The site on this nucleotidyltransferase family protein from Mucilaginibacter poses a mixed chemical problem. Helices present leucines and aromatic rings beside a strand that offers backbone hydrogen bonds, with acidic side chains close by. A binder has to cover the nonpolar surface without stranding the polar groups. The binder here is a nanobody (VHH). All structures and binding outcomes below come from computation, and none has been measured.

Target sequence: MVCNKAIFQSSEFINLCKLHKVKELYAFGSVARGTDNEASDIDLIVEIDELNPISKGKLLLSLFNKFEAYFNKKVDLLTVDSVQNPVLEEYIGTSKEIVYARD

Starting nanobody: QVQLVESGGGLVQAGGSLRLSCAASGRTSSIPLMAWFRQAPGKEREFVAAVRWGGSTNYADSVKGRFTISRDNAKNTVFLQMNSLKPEDTAVYYCAAQDFFSHRVHTPFMNYWGQGTQVTVSS

Residues are numbered sequentially along each chain, not by an antibody scheme. The starting design, which is the first lead, binds through CDR3 in the model. Its Phe100, Phe101, Pro108 and Phe109 meet nonpolar surface, while its Arg104 forms salt bridges with the target's Asp43 and Asp76.

## Design 1: F101Y/P108W

Both replacements are in CDR3. Phe101 rests against the target's Leu60, Leu61 and Phe64 and makes a backbone hydrogen bond with Leu77, while Pro108 lies against the target's Val87, Leu88 and Tyr91. The pair is computed to be unfavorable. The model cannot place this nanobody reliably. A hydroxyl among nonpolar residues could be costly, as could a bulky indole in place of proline, but the two effects cannot be separated.

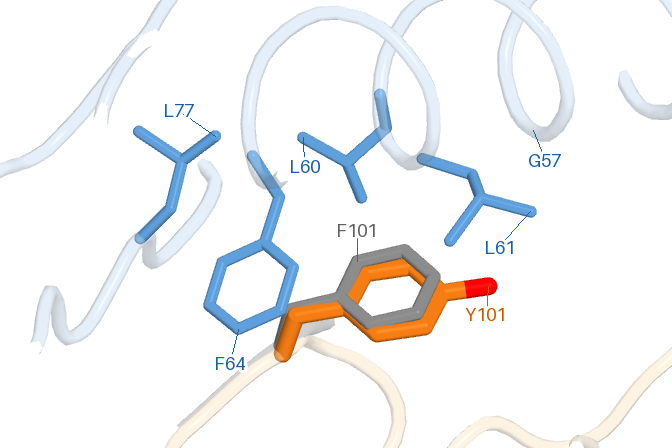
F101Y beside the target's Leu60, Leu61, Phe64 and Leu77, with the old side chain gray, the new one orange and target residues blue, as in all close-ups. Each close-up shows one of several predicted models, with close polar atoms joined by dashes; the discussion ignores those that don't recur across predictions.

## Design 2: H106F

His106, in CDR3, sits against the target's Tyr91. With phenylalanine there, the design comes out behind the current lead in the prediction, and its binding mode is uncertain. Phenylalanine keeps a flat ring but cannot hydrogen bond, so the histidine's polarity or smaller size may matter.

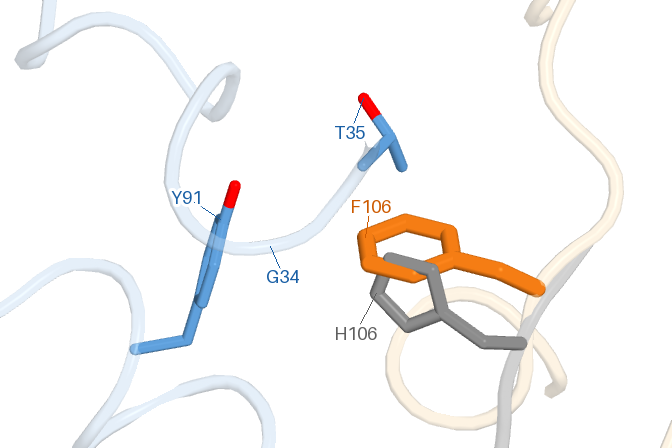
H106F with the target's Gly34, Thr35 and Tyr91.

## Design 3: R27Y

Arg27 belongs to CDR1 and has no persistent contact with the target. The prediction is essentially unchanged, and the replacement is not kept. Tyrosine finds no lasting partner either, which suggests that this position lies outside the working interface.

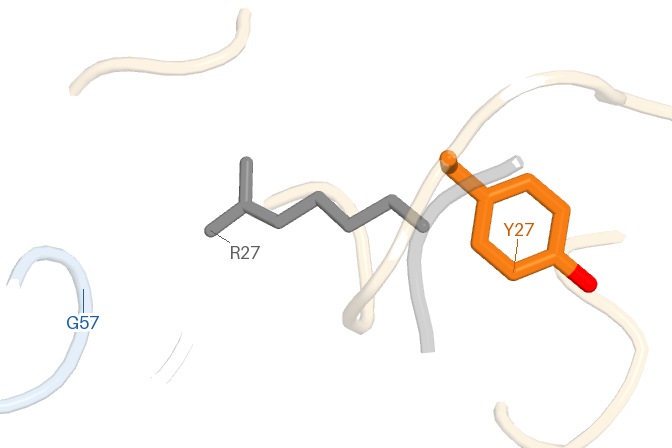
R27Y with the target's Gly57.

## Design 4: F101M/P108F

Methionine replaces the CDR3 ring that meets the target's Leu60, Leu61 and Phe64, and phenylalanine replaces the proline beside the target's Val87, Leu88 and Tyr91. The modelled interface deteriorates sharply. No dependable complex emerges. Both replacements remove rigidity, one from a side chain and one from the loop backbone, and either could be responsible.

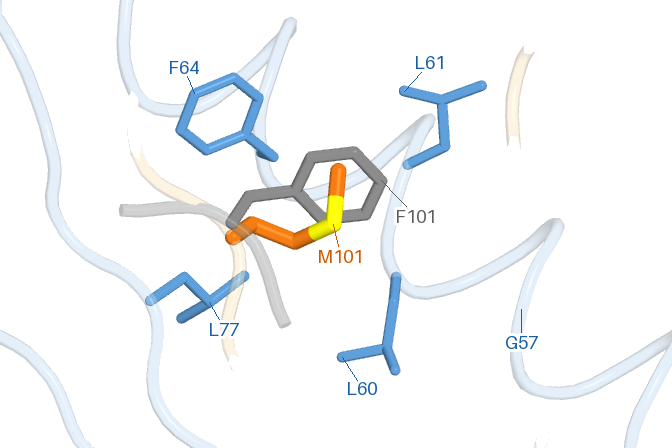
F101M with the target's Leu60, Leu61, Phe64 and Leu77.

## Design 5: F101V

Here Phe101 alone is replaced, putting a small branched side chain where its ring meets the target's Leu60, Leu61 and Phe64. This is computed to be unfavorable. Valine keeps the backbone bond to the target's Leu77 and still touches Leu60 and Phe64, but no longer reaches Leu61. The binder's His106 also loses contact with the target's Tyr91. Valine is probably too short to fill the nonpolar patch.

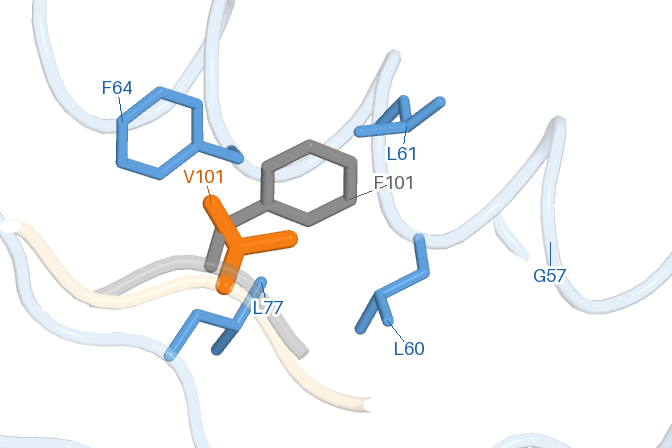
F101V with the target's Leu60, Leu61, Phe64 and Leu77.

## Design 6: H103A/F109Y

In CDR3, His103 hydrogen bonds to the target's Glu68, leans on Lys74 and makes a backbone hydrogen bond to Asp76. Phe109 touches the target's Leu78, Leu88 and Tyr91. The modelled interface improves, and this design becomes the current lead.

Ala103 retains the Lys74 contact but neither hydrogen bond, and Tyr109 lies against the target's Val87 and Tyr91. Elsewhere, the binder's Trp53 gains contact with the target's Lys58, and its Arg104 gains a salt bridge with the target's Asp41. The loop may settle more comfortably in this arrangement, though neither replacement can be credited alone.

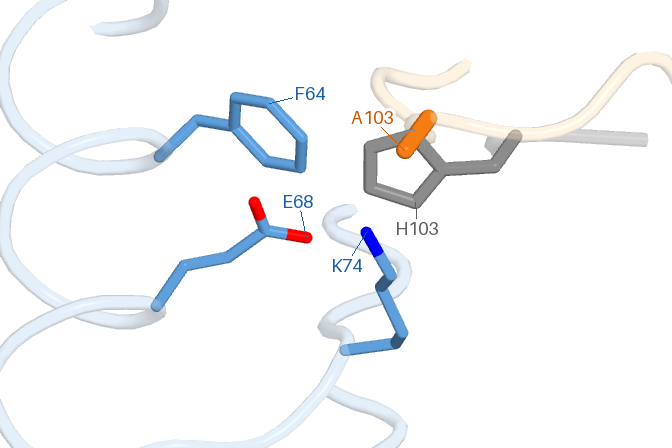
H103A with the target's Phe64, Glu68 and Lys74, the old binder superimposed on the new pose.

## Design 7: F100P

In the current lead, Phe100 of CDR3 contacts the target's Asp76, Leu78, Leu88 and Tyr91. Proline is computed to be strongly unfavorable, and the model settles on no trustworthy placement. The replacement removes a broad nonpolar surface and constrains the backbone next to the residue that bonds with the target's Leu77. Both changes plausibly contribute.

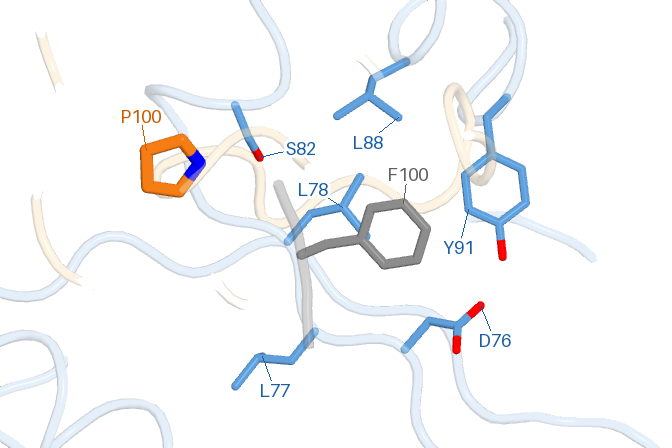
F100P superimposed on the earlier design's pose, with the target's Asp76, Leu78, Leu88 and Tyr91.

## Design 8: F101V

Valine is now tested in the lead carrying H103A/F109Y, where Phe101 still touches the target's Leu60, Leu61 and Phe64 and bonds to the Leu77 backbone. The design comes out far behind in the prediction. This time the pose itself is unreliable. Without the hydrogen bonds of His103, the loop may depend more heavily on a large side chain at 101.

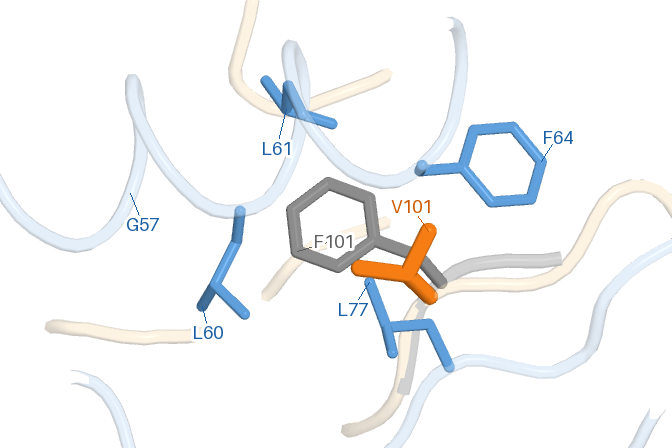
F101V in the H103A/F109Y background, with the target's Leu60, Leu61, Phe64 and Leu77.

## Design 9: M110R

Met110, in CDR3, only grazes the target's Val87. With arginine, the modelled interface deteriorates severely, leaving no well-defined complex. So faint a contact does not explain the loss. Methionine may support the loop's own fold in a way that a charged side chain cannot.

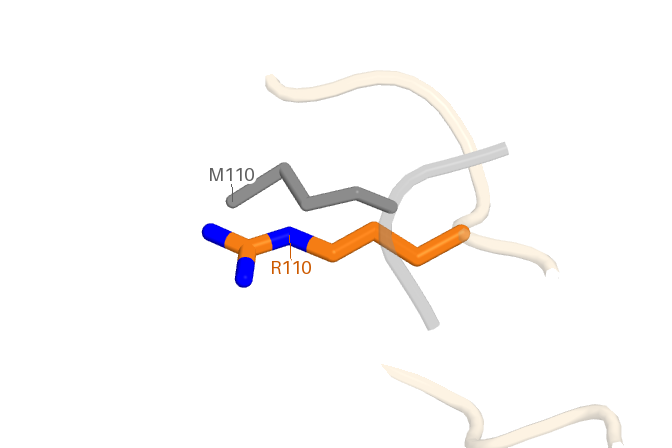
M110R, with no target residue near enough to be drawn.

## Design 10: S102Q

Ser102, in CDR3, hydrogen bonds to the target's Asp76. The longer glutamine comes out behind in the prediction. It preserves that bond and adds contact with the target's Leu78, but the nanobody shifts. The binder's Trp53 trades the target's Lys58 and Leu61 for Pro53 and Lys56. The binder's Ser56 picks up the target's Leu61, while Phe101 loses it. Accommodating the extra length appears to disturb packing elsewhere.

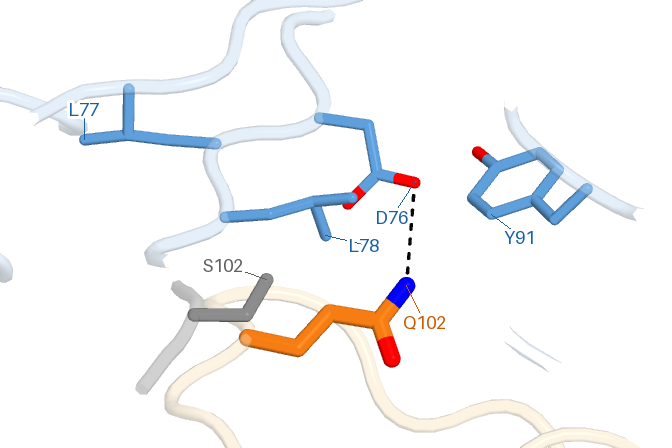
S102Q with the target's Asp76, Leu77, Leu78 and Tyr91, the old binder superimposed on the new pose.

## Design 11: S30V

Ser30, in CDR1, makes only glancing contact with the target's Ile54. Valine is computed to be favorable and is carried into the current lead. It sits against the target's Gly57. Glycine leaves an open spot on a helix surface, and a compact nonpolar side chain probably covers it better than serine does.

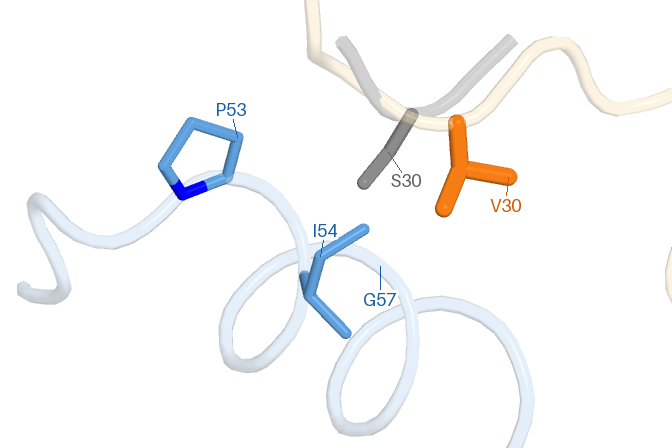
S30V with the target's Pro53, Ile54 and Gly57.

## Design 12: S102F

Phenylalanine replaces the CDR3 serine that hydrogen bonds to the target's Asp76. The design falls far behind in the prediction and has no credible docked position. The ring adds bulk and offers the carboxylate no donor. Taken with glutamine, this suggests that position 102 needs to be both small and polar.

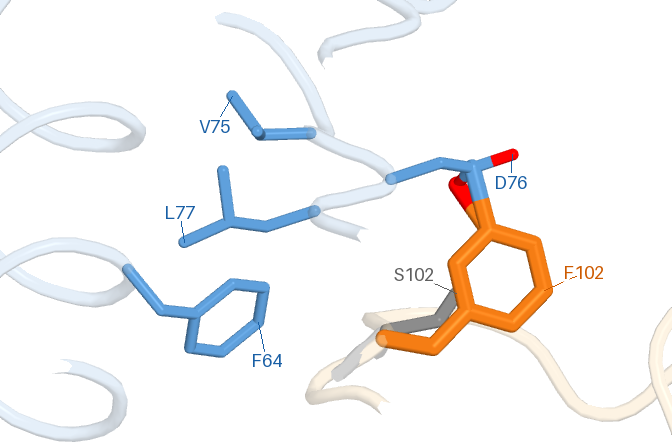
S102F with the target's Phe64, Val75, Asp76 and Leu77.

## Design 13: G54K

Gly54, in CDR2, just brushes the target's Leu61. Lysine is computed to be highly unfavorable, and the model cannot place the binder with confidence. A long charged side chain may crowd the target's helix, or the loop may need a backbone shape that glycine adopts easily. The contacts do not distinguish these explanations.

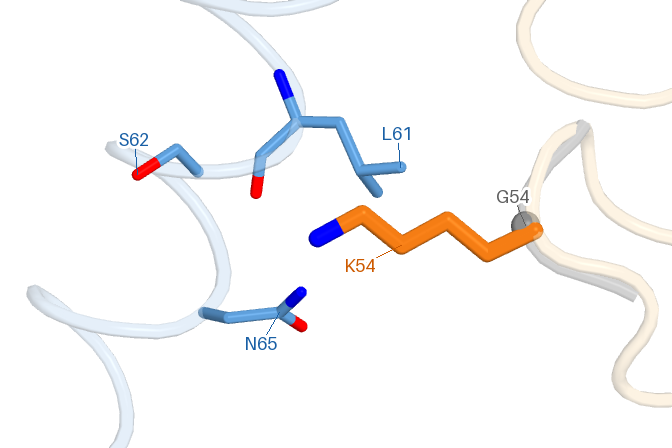
G54K superimposed on the earlier design's pose, with the target's Leu61, Ser62 and Asn65.

## Design 14: F101W

Tryptophan replaces the CDR3 phenylalanine that lies against the target's Leu60, Leu61 and Phe64. The modelled interface improves, making this the current lead. Trp101 keeps those contacts and the backbone bond to the target's Leu77, and now also packs against Leu77. The broader indole seems to fill the patch more completely, which fits the losses with the smaller valine.

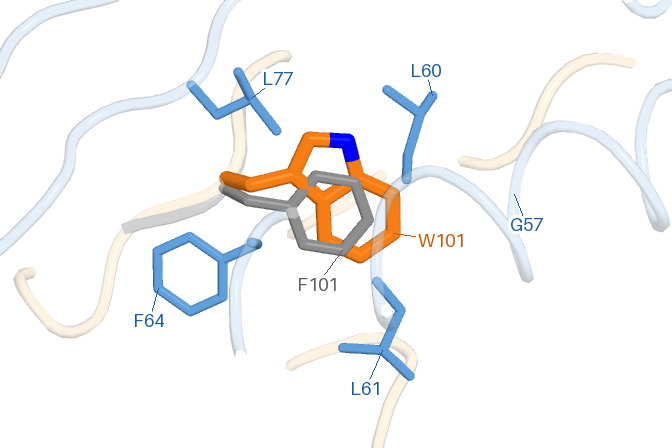
F101W with the target's Leu60, Leu61, Phe64 and Leu77.

## Design 15: A103H/P108A

In the current lead, Ala103 of CDR3 lightly touches the target's Phe64, Glu68 and Val75, and Pro108 skims the target's Val87. The combination comes out well behind in the prediction.

His103 regains its hydrogen bond to the target's Glu68 and contacts Phe64 and Lys74, while Ala108 has no lasting contact. The binder's Phe100 loses the target's Tyr91, Arg104 loses Lys74, and His106 loses a hydrogen bond it had been making to the target's Asp76. These scattered losses suggest a disturbed loop, but this pair alone cannot assign the cause.

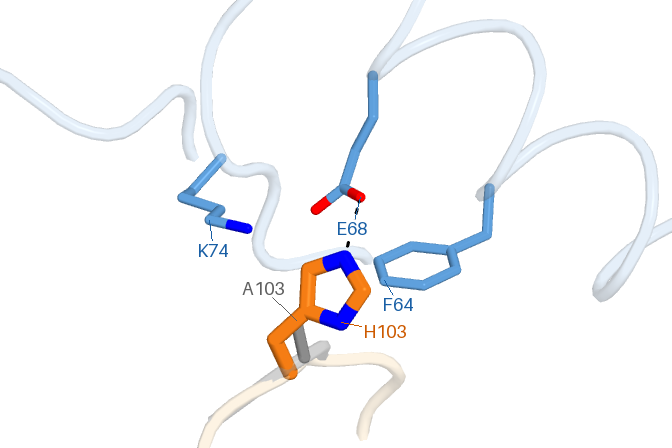
A103H with the target's Phe64, Glu68 and Lys74.

## Design 16: S29F/W101Y

Ser29, in CDR1, is in marginal contact with the target's Pro53, and Trp101 covers the target's Leu60, Leu61, Phe64 and Leu77. The modelled interface deteriorates greatly, and no reliable arrangement is found. Phenylalanine could crowd the edge of the site, or tyrosine could fit the nonpolar patch poorly. Neither is tested separately.

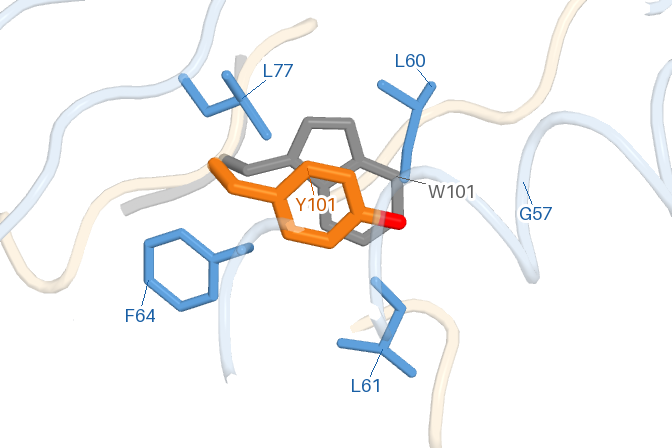
W101Y, from the design that also carries S29F, with the target's Leu60, Leu61, Phe64 and Leu77.

## Design 17: P108A

Alanine alone replaces Pro108, whose contact with the target's Val87 is slight. It is computed to be strongly unfavorable. Ala108 makes no steady contact, and although the binder's Trp53 gains the target's Ile54, the losses of design 15 recur: Phe100 with the target's Tyr91, Arg104 with Lys74, and His106 with Asp76.

P108A is therefore enough to produce those losses, and the earlier result need not be blamed on histidine. Proline probably holds CDR3 in a shape that lets its neighbors reach the target.

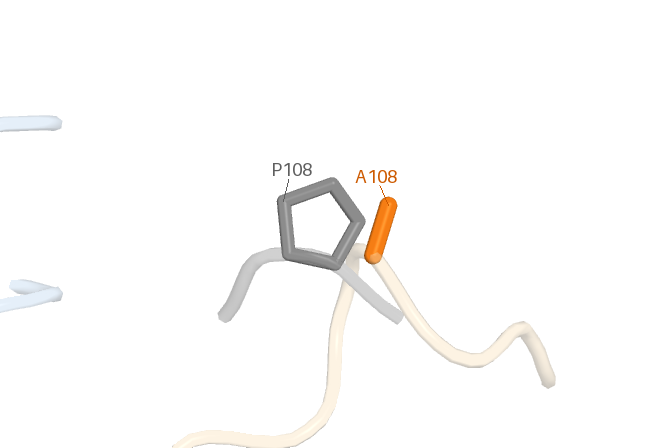
P108A, with no target residue within drawing range.

## Design 18: W101Y/P108A

These replacements affect the indole lying on the target's Leu60, Leu61, Phe64 and Leu77, and the proline near the target's Val87. The design comes out far behind the current lead in the prediction, with its placement unresolved. P108A alone is already costly but still yields a defined complex, so tyrosine may add a penalty, perhaps by placing its hydroxyl in nonpolar surroundings.

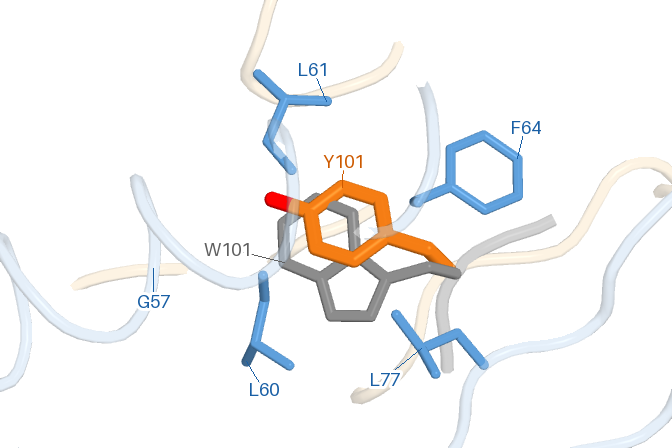
W101Y, from the design that also carries P108A, with the target's Leu60, Leu61, Phe64 and Leu77.

## What the target asks of a binder

The best design overall is design 14, which carries S30V/F101W/H103A/F109Y. It comes out far ahead of the starting nanobody in the prediction, and its interface is modelled with confidence.

Final sequence: QVQLVESGGGLVQAGGSLRLSCAASGRTSVIPLMAWFRQAPGKEREFVAAVRWGGSTNYADSVKGRFTISRDNAKNTVFLQMNSLKPEDTAVYYCAAQDFWSARVHTPYMNYWGQGTQVTVSS

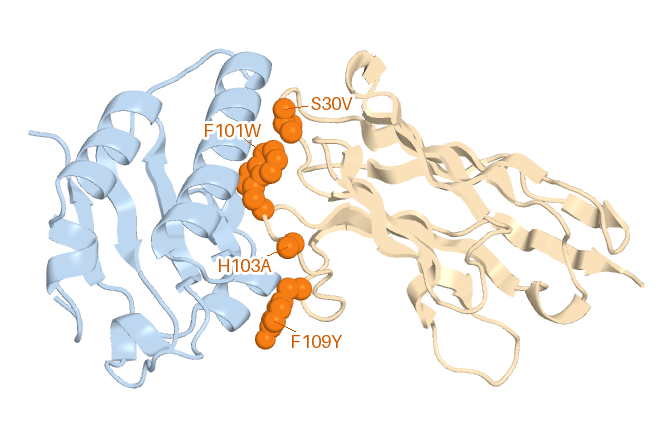
The whole final complex, with the target pale blue, the binder pale orange and the side chains that differ from the start as orange spheres.

The predictions favor a CDR3 that sets large aromatic side chains on both nonpolar patches. Trp101 covers the target's Leu60, Leu61, Phe64 and Leu77 while bonding to the Leu77 backbone. Phe100 covers the target's Leu78, Leu88 and Tyr91, and Tyr109 extends coverage to Val87. Tyr109 and Ala103 are supported only as a pair.

The target's Asp76 is the polar center, met by the binder's small Ser102, by His106 and by Arg104, which also pairs with the target's Asp41. At the rim, the binder's Asp99 and Asn111 hydrogen bond with the target's Ser82 and Asn85, respectively. The compact, nonpolar Val30 suits the target's Gly57, with the binder's Thr28 and Trp53 touching the same helix. Of these, Thr28, Trp53, Asp99, Arg104 and Asn111 are never replaced, so their importance is inferred from contacts alone.

The predictions disfavor proline at binder position 100, a small side chain at 101, a larger one at 102 and phenylalanine at 106. Tyrosine and methionine at 101 appear only in unfavorable combinations, so their own effects remain uncertain. The predictions also favor keeping Gly54, Pro108 and Met110, which have little contact with the target but may shape the loops that carry the interface.